# Editing a nanobody against a HicA family toxin

An arginine on one of the target's strands stands out at this site, meeting both greasy side chains and an aspartate from the starting nanobody. The target is a HicA family toxin from a type II toxin-antitoxin system.

Target sequence: MTPLPVVSARRLVEALEKIGYVVDRQRGSHLILRNQNPPHRRLTVPDHKEIAKGTLRAILRQAGLTVEEFQSLL

Starting nanobody: EVKLVESGGGLVQPGGSLRLSCAASGFTFSDSIMGWYRQTPGKQRDLVADIFDDGSTWYGDSVKGRFTISRDNTKNTVYLQMNSLKPEDTAVYYCAALILDRPGEDYWGQGTQVTVSS

That arginine is target R42, and its binder partners are I33, D50, F52 and L98. Numbering runs sequentially along each chain, without an antibody scheme, and all edits are in the binder. Every structure is computed, and every effect comes from comparing predictions rather than measurements.

## R102A + D106R

In CDR3, R102 has no steady contact, while D106 forms a salt bridge with target R41 and a hydrogen bond with target Q62. The pair is instructive because it is predicted to impair binding severely. No reliable pose emerges, plausibly because the new arginine repels target R41.

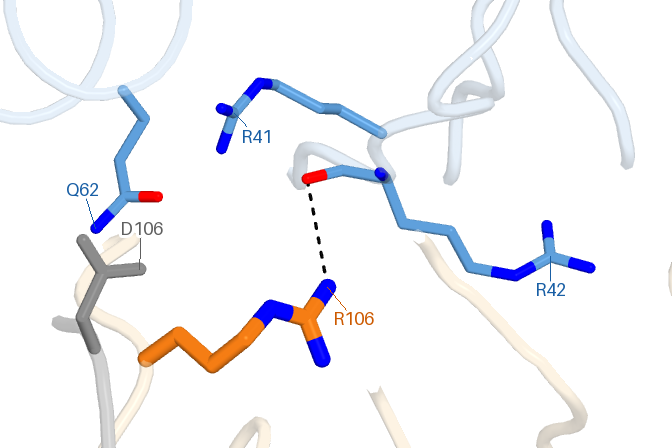
D106R near target R41, R42 and Q62, with the old side chain gray, the new one orange and target residues blue. Dashes in these pictures mark polar contacts in a single prediction; the text goes by what most predictions agree on, which may be fewer bonds.

## A96Y + L100F

Also in CDR3, A96 has no lasting partner, and L100 makes a backbone hydrogen bond to target H30. These edits are expected to raise affinity and are carried forward. Y96 grazes target R42, while F100 rests against target R27 and I32 and makes a backbone bond to target T44. Either ring may help by covering more surface.

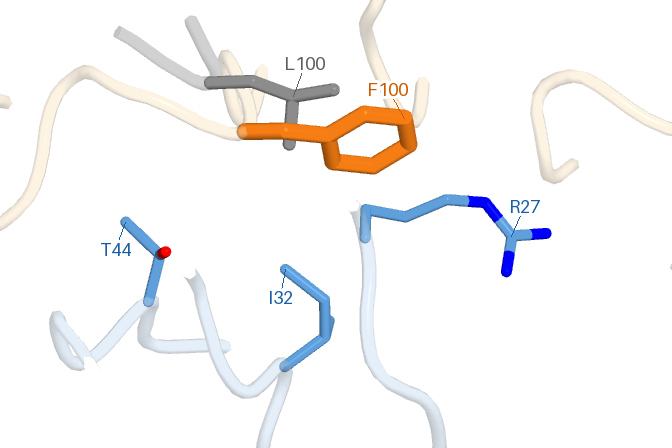
L100F beside target R27, I32 and T44.

## D53E + D101V

D53 in CDR2 pairs with target R27, and D101 in CDR3 brushes target H30. The prediction is a large regression from the best design so far. E53 reaches target R25 and R27, and V101 leans on target H30, but binder D54 and D106 lose salt bridges, which may outweigh those gains.

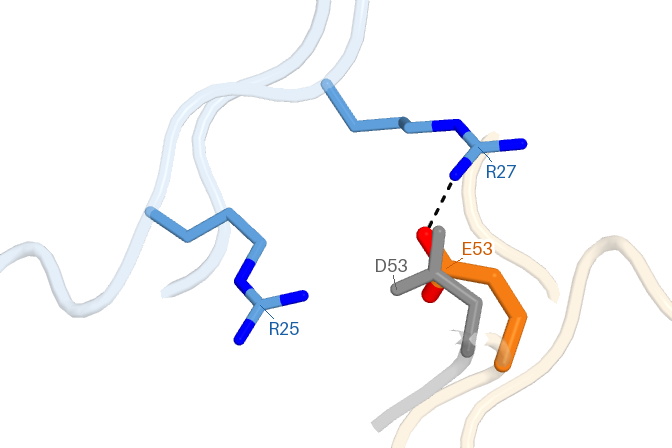
D53E beside target R25 and R27.

## I33D + F100L + E105V

I33 in CDR1 lies against target R42. In CDR3, F100 covers target R27 and I32, and E105 makes a backbone bond to target Q62. Together the edits sharply weaken predicted binding, leaving no dependable pose. Aspartate may be a poor substitute for hydrophobic packing at 33.

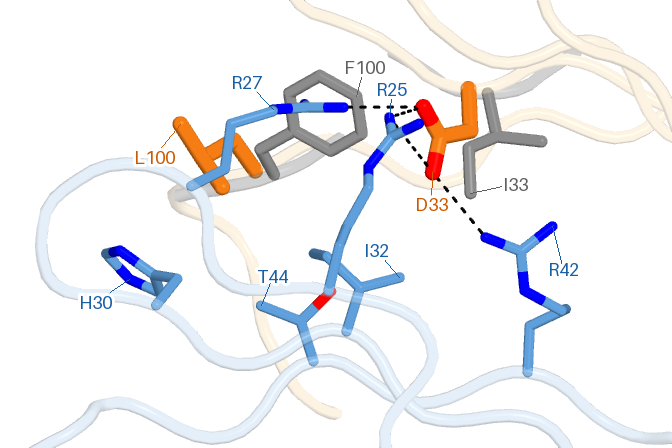
F100L and I33D among target R27, I32, R42 and T44.

## D54Q + D101Y

D54 in CDR2 now pairs with target R27, while D101 skims target H30. Affinity is expected to fall steeply. The binder cannot be placed with confidence, so blaming the removal of two acids near a basic surface is only a guess.

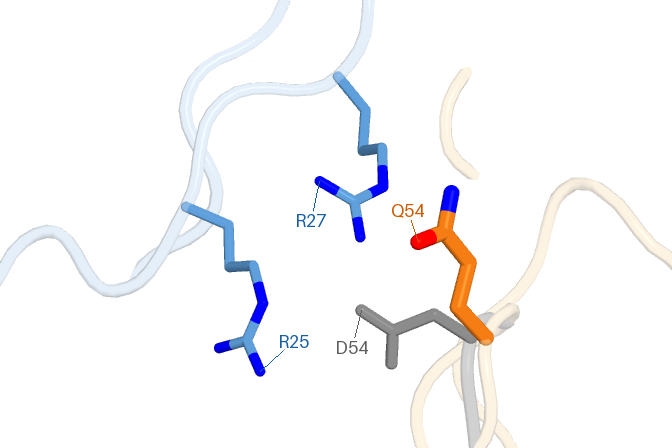
D54Q, laid onto the earlier design's pose, near target R25 and R27.

## F52Y + D101E

F52 in CDR2 sits against target D24, R25, I32 and R42, while D101 only grazes target H30. This variant is a predicted improvement and becomes the best design so far. Y52 keeps the packing and adds hydrogen bonds to target D24 and R42, and the longer E101 hydrogen-bonds to target H30. Either could explain the gain.

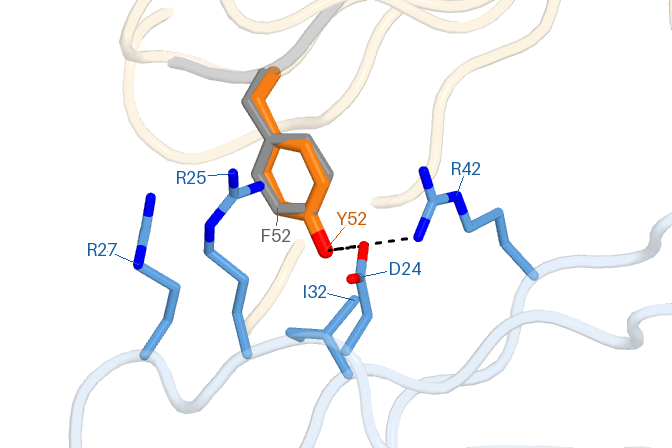
F52Y against target D24, R25, I32 and R42.

## I33L + I99D + F100L

I33 contacts target R42, I99 in CDR3 brushes target T44, and F100 covers target R27 and I32. The combination improves modelled binding, and all three edits are kept.

Both leucines preserve the packing. D99 makes a backbone bond to target T44, and L100 makes one to target H30, so CDR3 may be better anchored along the strands. Elsewhere, binder D31 gains a salt bridge to target R27 as binder D54 loses its own.

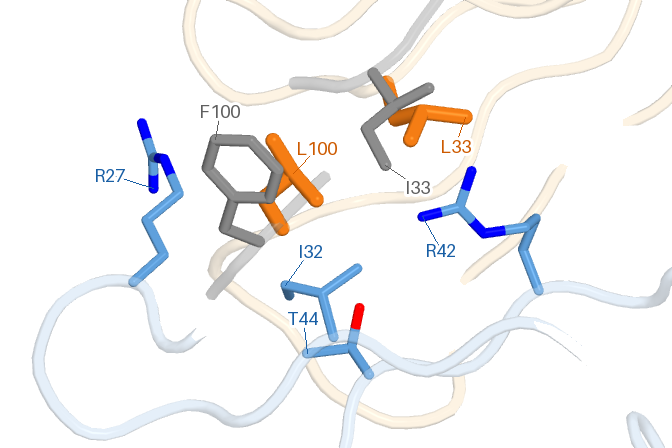
F100L and I33L near target R27, I32, R42 and T44.

## L33Q + Y52Q + D106T

L33 rests on target R42, Y52 spans target D24, R25 and I32, and D106 engages target Q62. These edits are expected to lower affinity greatly. Q52 and T106 still make hydrogen bonds, but packing fades at all three positions, suggesting that polar contacts cannot replace it.

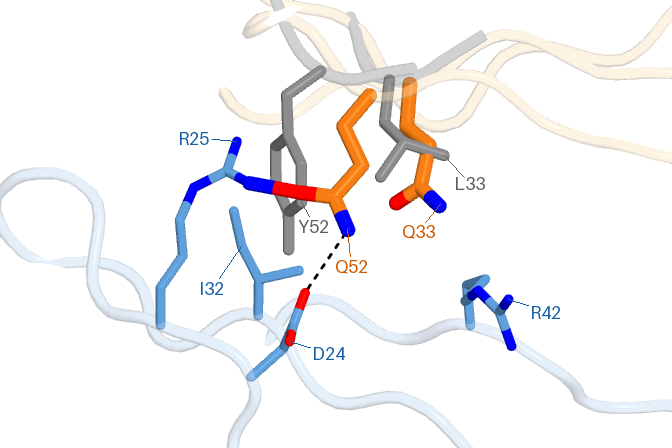
Y52Q and L33Q near target D24, R25, I32 and R42.

## G104S + D106G

G104 in CDR3 lightly touches target T44, A58, I59 and Q62, and D106 bonds to that same glutamine. Predicted binding falls far below the best design so far. S104 gains a backbone bond to target T44 while binder D99 loses one, and G106 scarcely reaches target Q62. Relocating a glycine may reshape the loop.

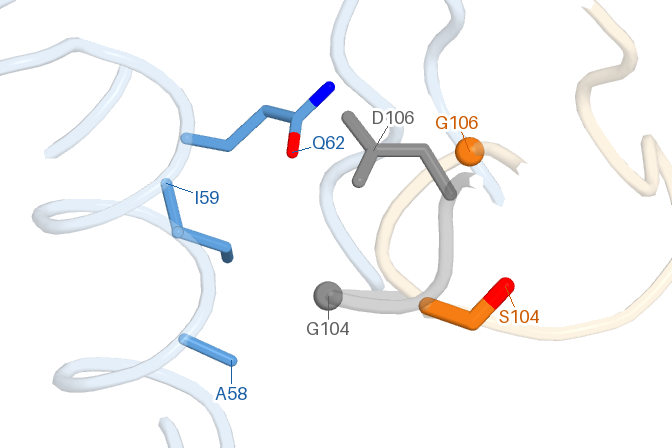
G104S and D106G near target A58, I59 and Q62.

## Y96F + D106P

Y96 now presses against target R42, and D106 holds target Q62. This pair badly impairs predicted binding. Both contacts become marginal, and binder D99 and L100 lose their backbone bonds, although binder E105 gains a salt bridge to target R61. Proline may distort CDR3, but the missing hydroxyl could also matter.

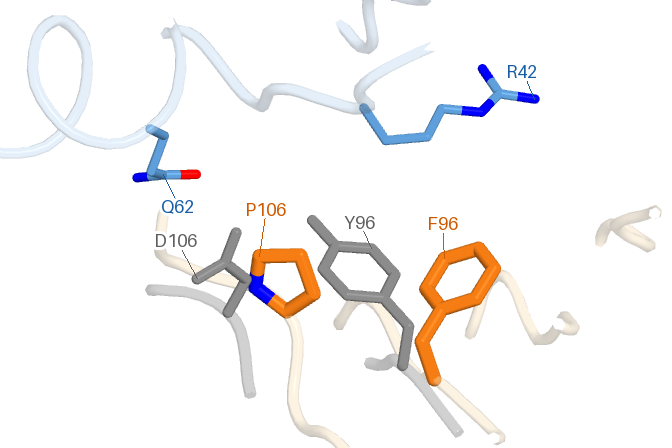
D106P and Y96F near target R42 and Q62.

## L33E + L98T

Both leucines touch target R42, and L98, in CDR3, also meets target L43. Much lower affinity is expected, and no trustworthy pose results. The arginine's aliphatic stem may prefer hydrophobic neighbours.

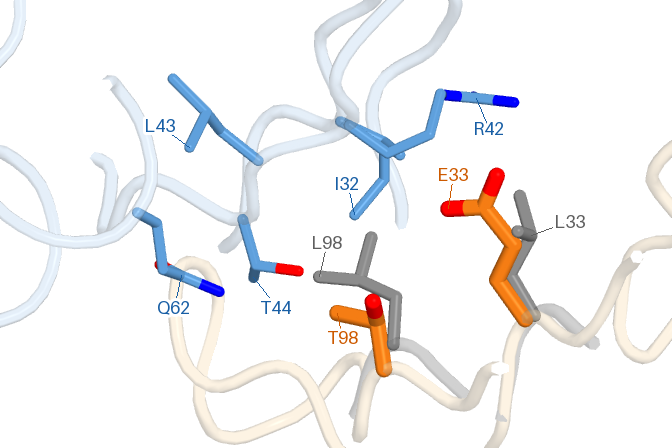
L98T and L33E, laid onto the earlier design's pose, near target I32, R42, L43 and T44.

## W58T + L98D

W58 in CDR2 covers target R34 and H40, while L98 covers target R42 and L43. The computed result is a major step back, without a settled pose. Stripping two hydrophobic contacts is the likely cause, though their shares cannot be separated.

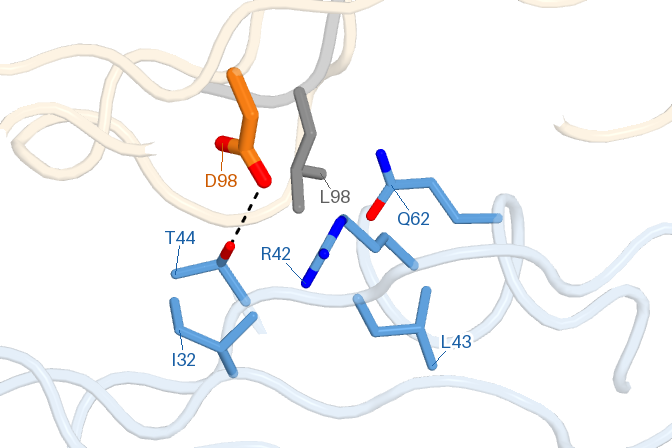
L98D near target I32, R42, L43 and T44.

## L33I + E101D + E105V

L33 contacts target R42, E101 now pairs with target R27, and E105 skims target Q62. The edits strongly weaken modelled binding. All three contacts survive, so they do not explain the drop. Hydrogen bonds lost elsewhere, from binder Y37 to target H40 and binder D99 to target T44, may contribute.

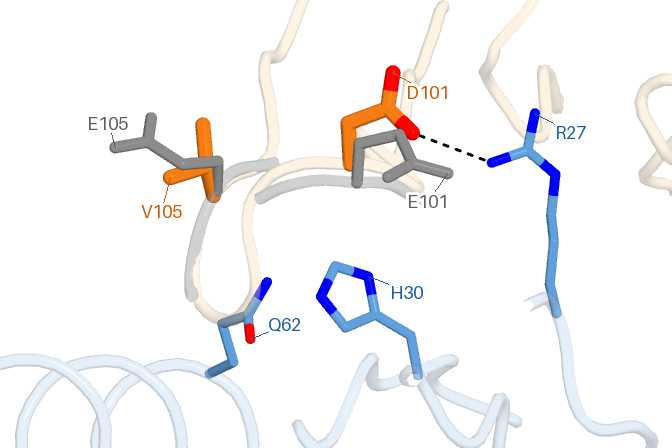
E101D and E105V near target R27, H30 and Q62.

## Y52F + S56G

In CDR2, Y52 hydrogen-bonds to target D24 and R42, and S56 to target R25. These edits are expected to lower affinity. F52 still packs, but both hydroxyls and their bonds are gone, which probably accounts for the loss.

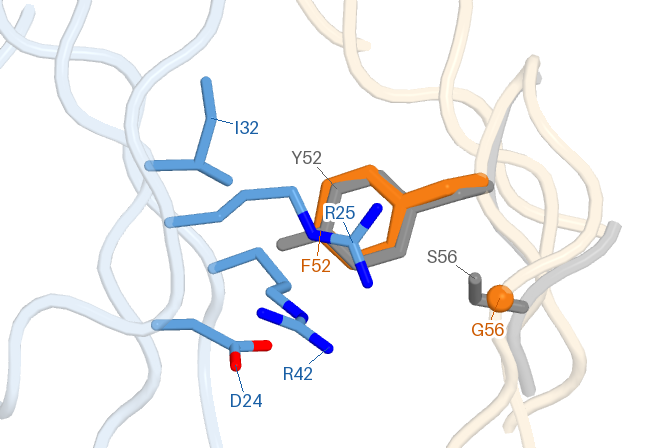
Y52F and S56G near target D24, R25, I32 and R42.

## D50E + Y52L

D50 in CDR2 forms a salt bridge with target R42, which Y52 also engages. The prediction is a steep decline from the best design so far. E50 adds a bridge to target R34, but L52 retains only target R25. The extra charge pair apparently cannot offset the missing ring.

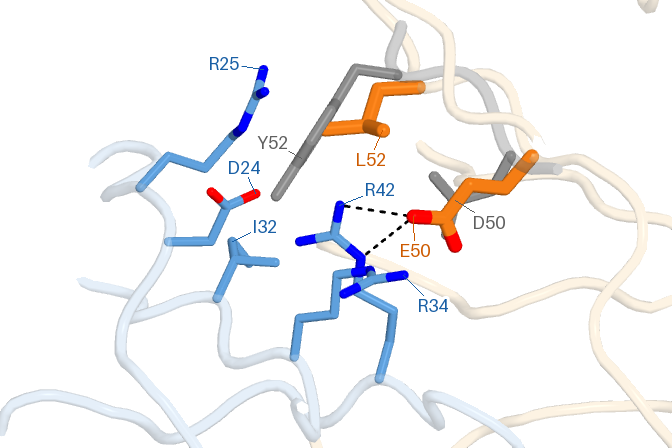
Y52L and D50E among target R25, I32, R34 and R42.

## L33F + Y52T

L33 meets target R42, and Y52 lies across target D24, R25 and I32. The pair greatly impairs predicted binding. F33 spreads onto target R25 and I32, T52 keeps only target R25, and framework D46 loses its packing against target P38 and P39. A ring at 33 seems unable to replace one at 52.

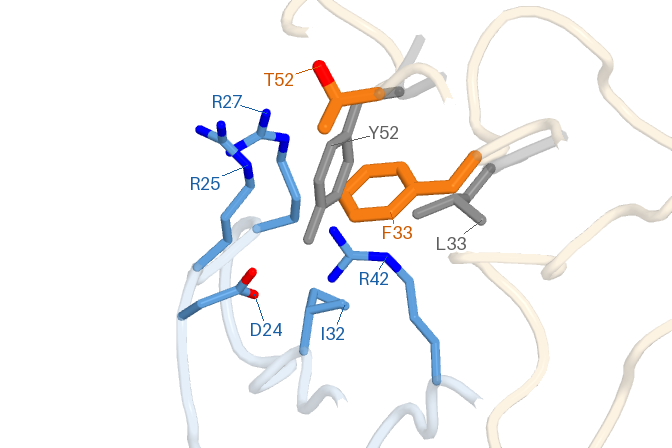
Y52T and L33F near target D24, R25, I32 and R42.

## Y52F + E105V

Y52 hydrogen-bonds to target D24 and R42, while E105 hardly reaches target Q62. Affinity is expected to stay about the same, and the edits are not kept. F52 packs against target D24, R25, I32 and R42, and V105 remains peripheral. This suggests that the ring matters more than its hydroxyl, and that S56G may have driven the loss with Y52F + S56G.

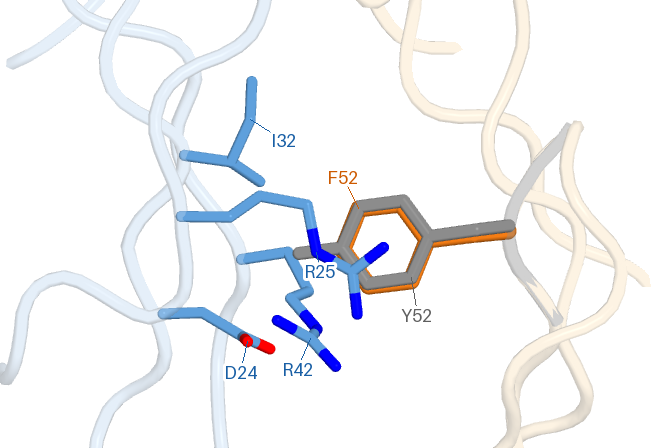
Y52F against target D24, R25, I32 and R42.

## Y52G + P103F

Y52 covers target D24, R25 and I32, and P103 in CDR3 sits on target H30, T44 and P46. Modelled binding lands far behind the best design so far. F103 additionally reaches target V45, T55 and I59, but G52 barely meets the target, probably costing more than the new ring supplies.

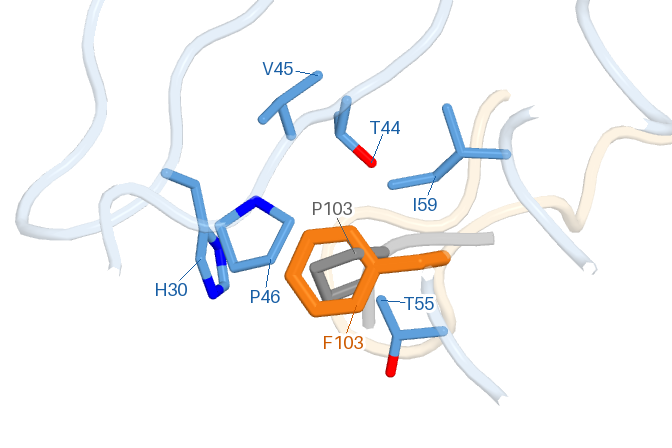
P103F against target H30, T44, V45, P46, T55 and I59.

## Y52D + D99L

Y52 spans target D24, R25 and I32, and D99 makes a backbone bond to target T44. These edits severely weaken predicted binding. D52 forms salt bridges with target R25 and R27 but gives up most of the packing, and L99 loses the backbone bond. Charge pairing again seems insufficient compensation.

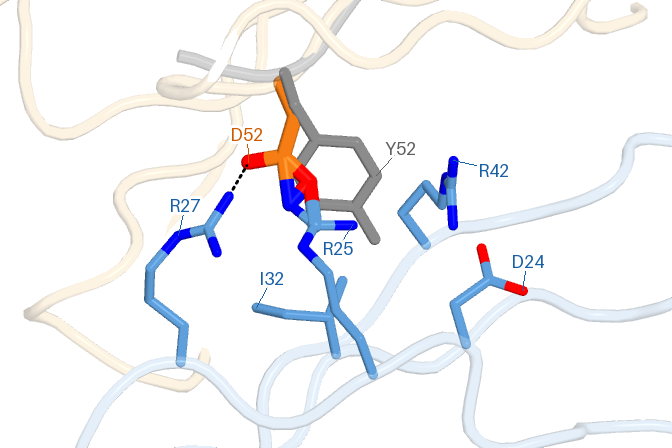
Y52D among target D24, R25, R27, I32 and R42.

## What this target wants

The best design overall carries I33L + F52Y + A96Y + I99D + D101E, with position 100 back at leucine. It is predicted to bind far better than the start, with a confidently modelled interface.

Final nanobody: EVKLVESGGGLVQPGGSLRLSCAASGFTFSDSLMGWYRQTPGKQRDLVADIYDDGSTWYGDSVKGRFTISRDNTKNTVYLQMNSLKPEDTAVYYCYALDLERPGEDYWGQGTQVTVSS

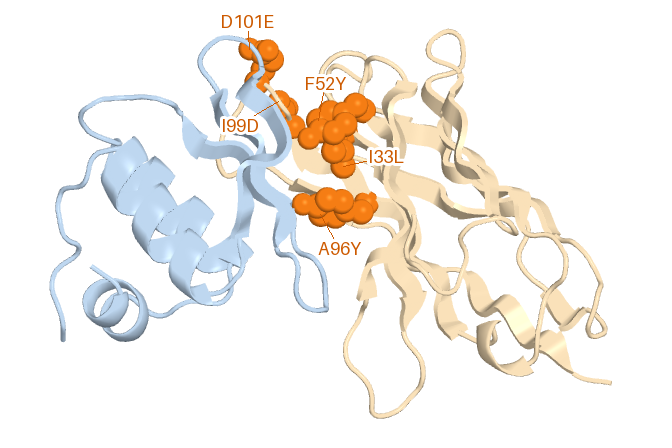
The final complex, with the target pale blue, the binder pale orange and side chains that differ from the start as orange spheres.

Because edits always came in groups, preferences at single positions are inferences. The predictions favor surrounding target R42 with binder L33, Y96 and L98 for packing, D50 for charge, and an aromatic ring at 52 that also covers target R25 and I32.

Around that core, they favor acids at binder 31, 53, 54 and 101 facing target R25 and R27, with a hydroxyl at binder 56. Binder D99 and L100 supply backbone bonds to the strands, and D106 holds target Q62. Binder W58 and framework Y37, D46 and L47 grip the target loop from P38 to H40.

The predictions disfavor variants with a nonaromatic residue at binder 52, polar residues at 33 or 98, or a replacement for D106, even when new salt bridges appear.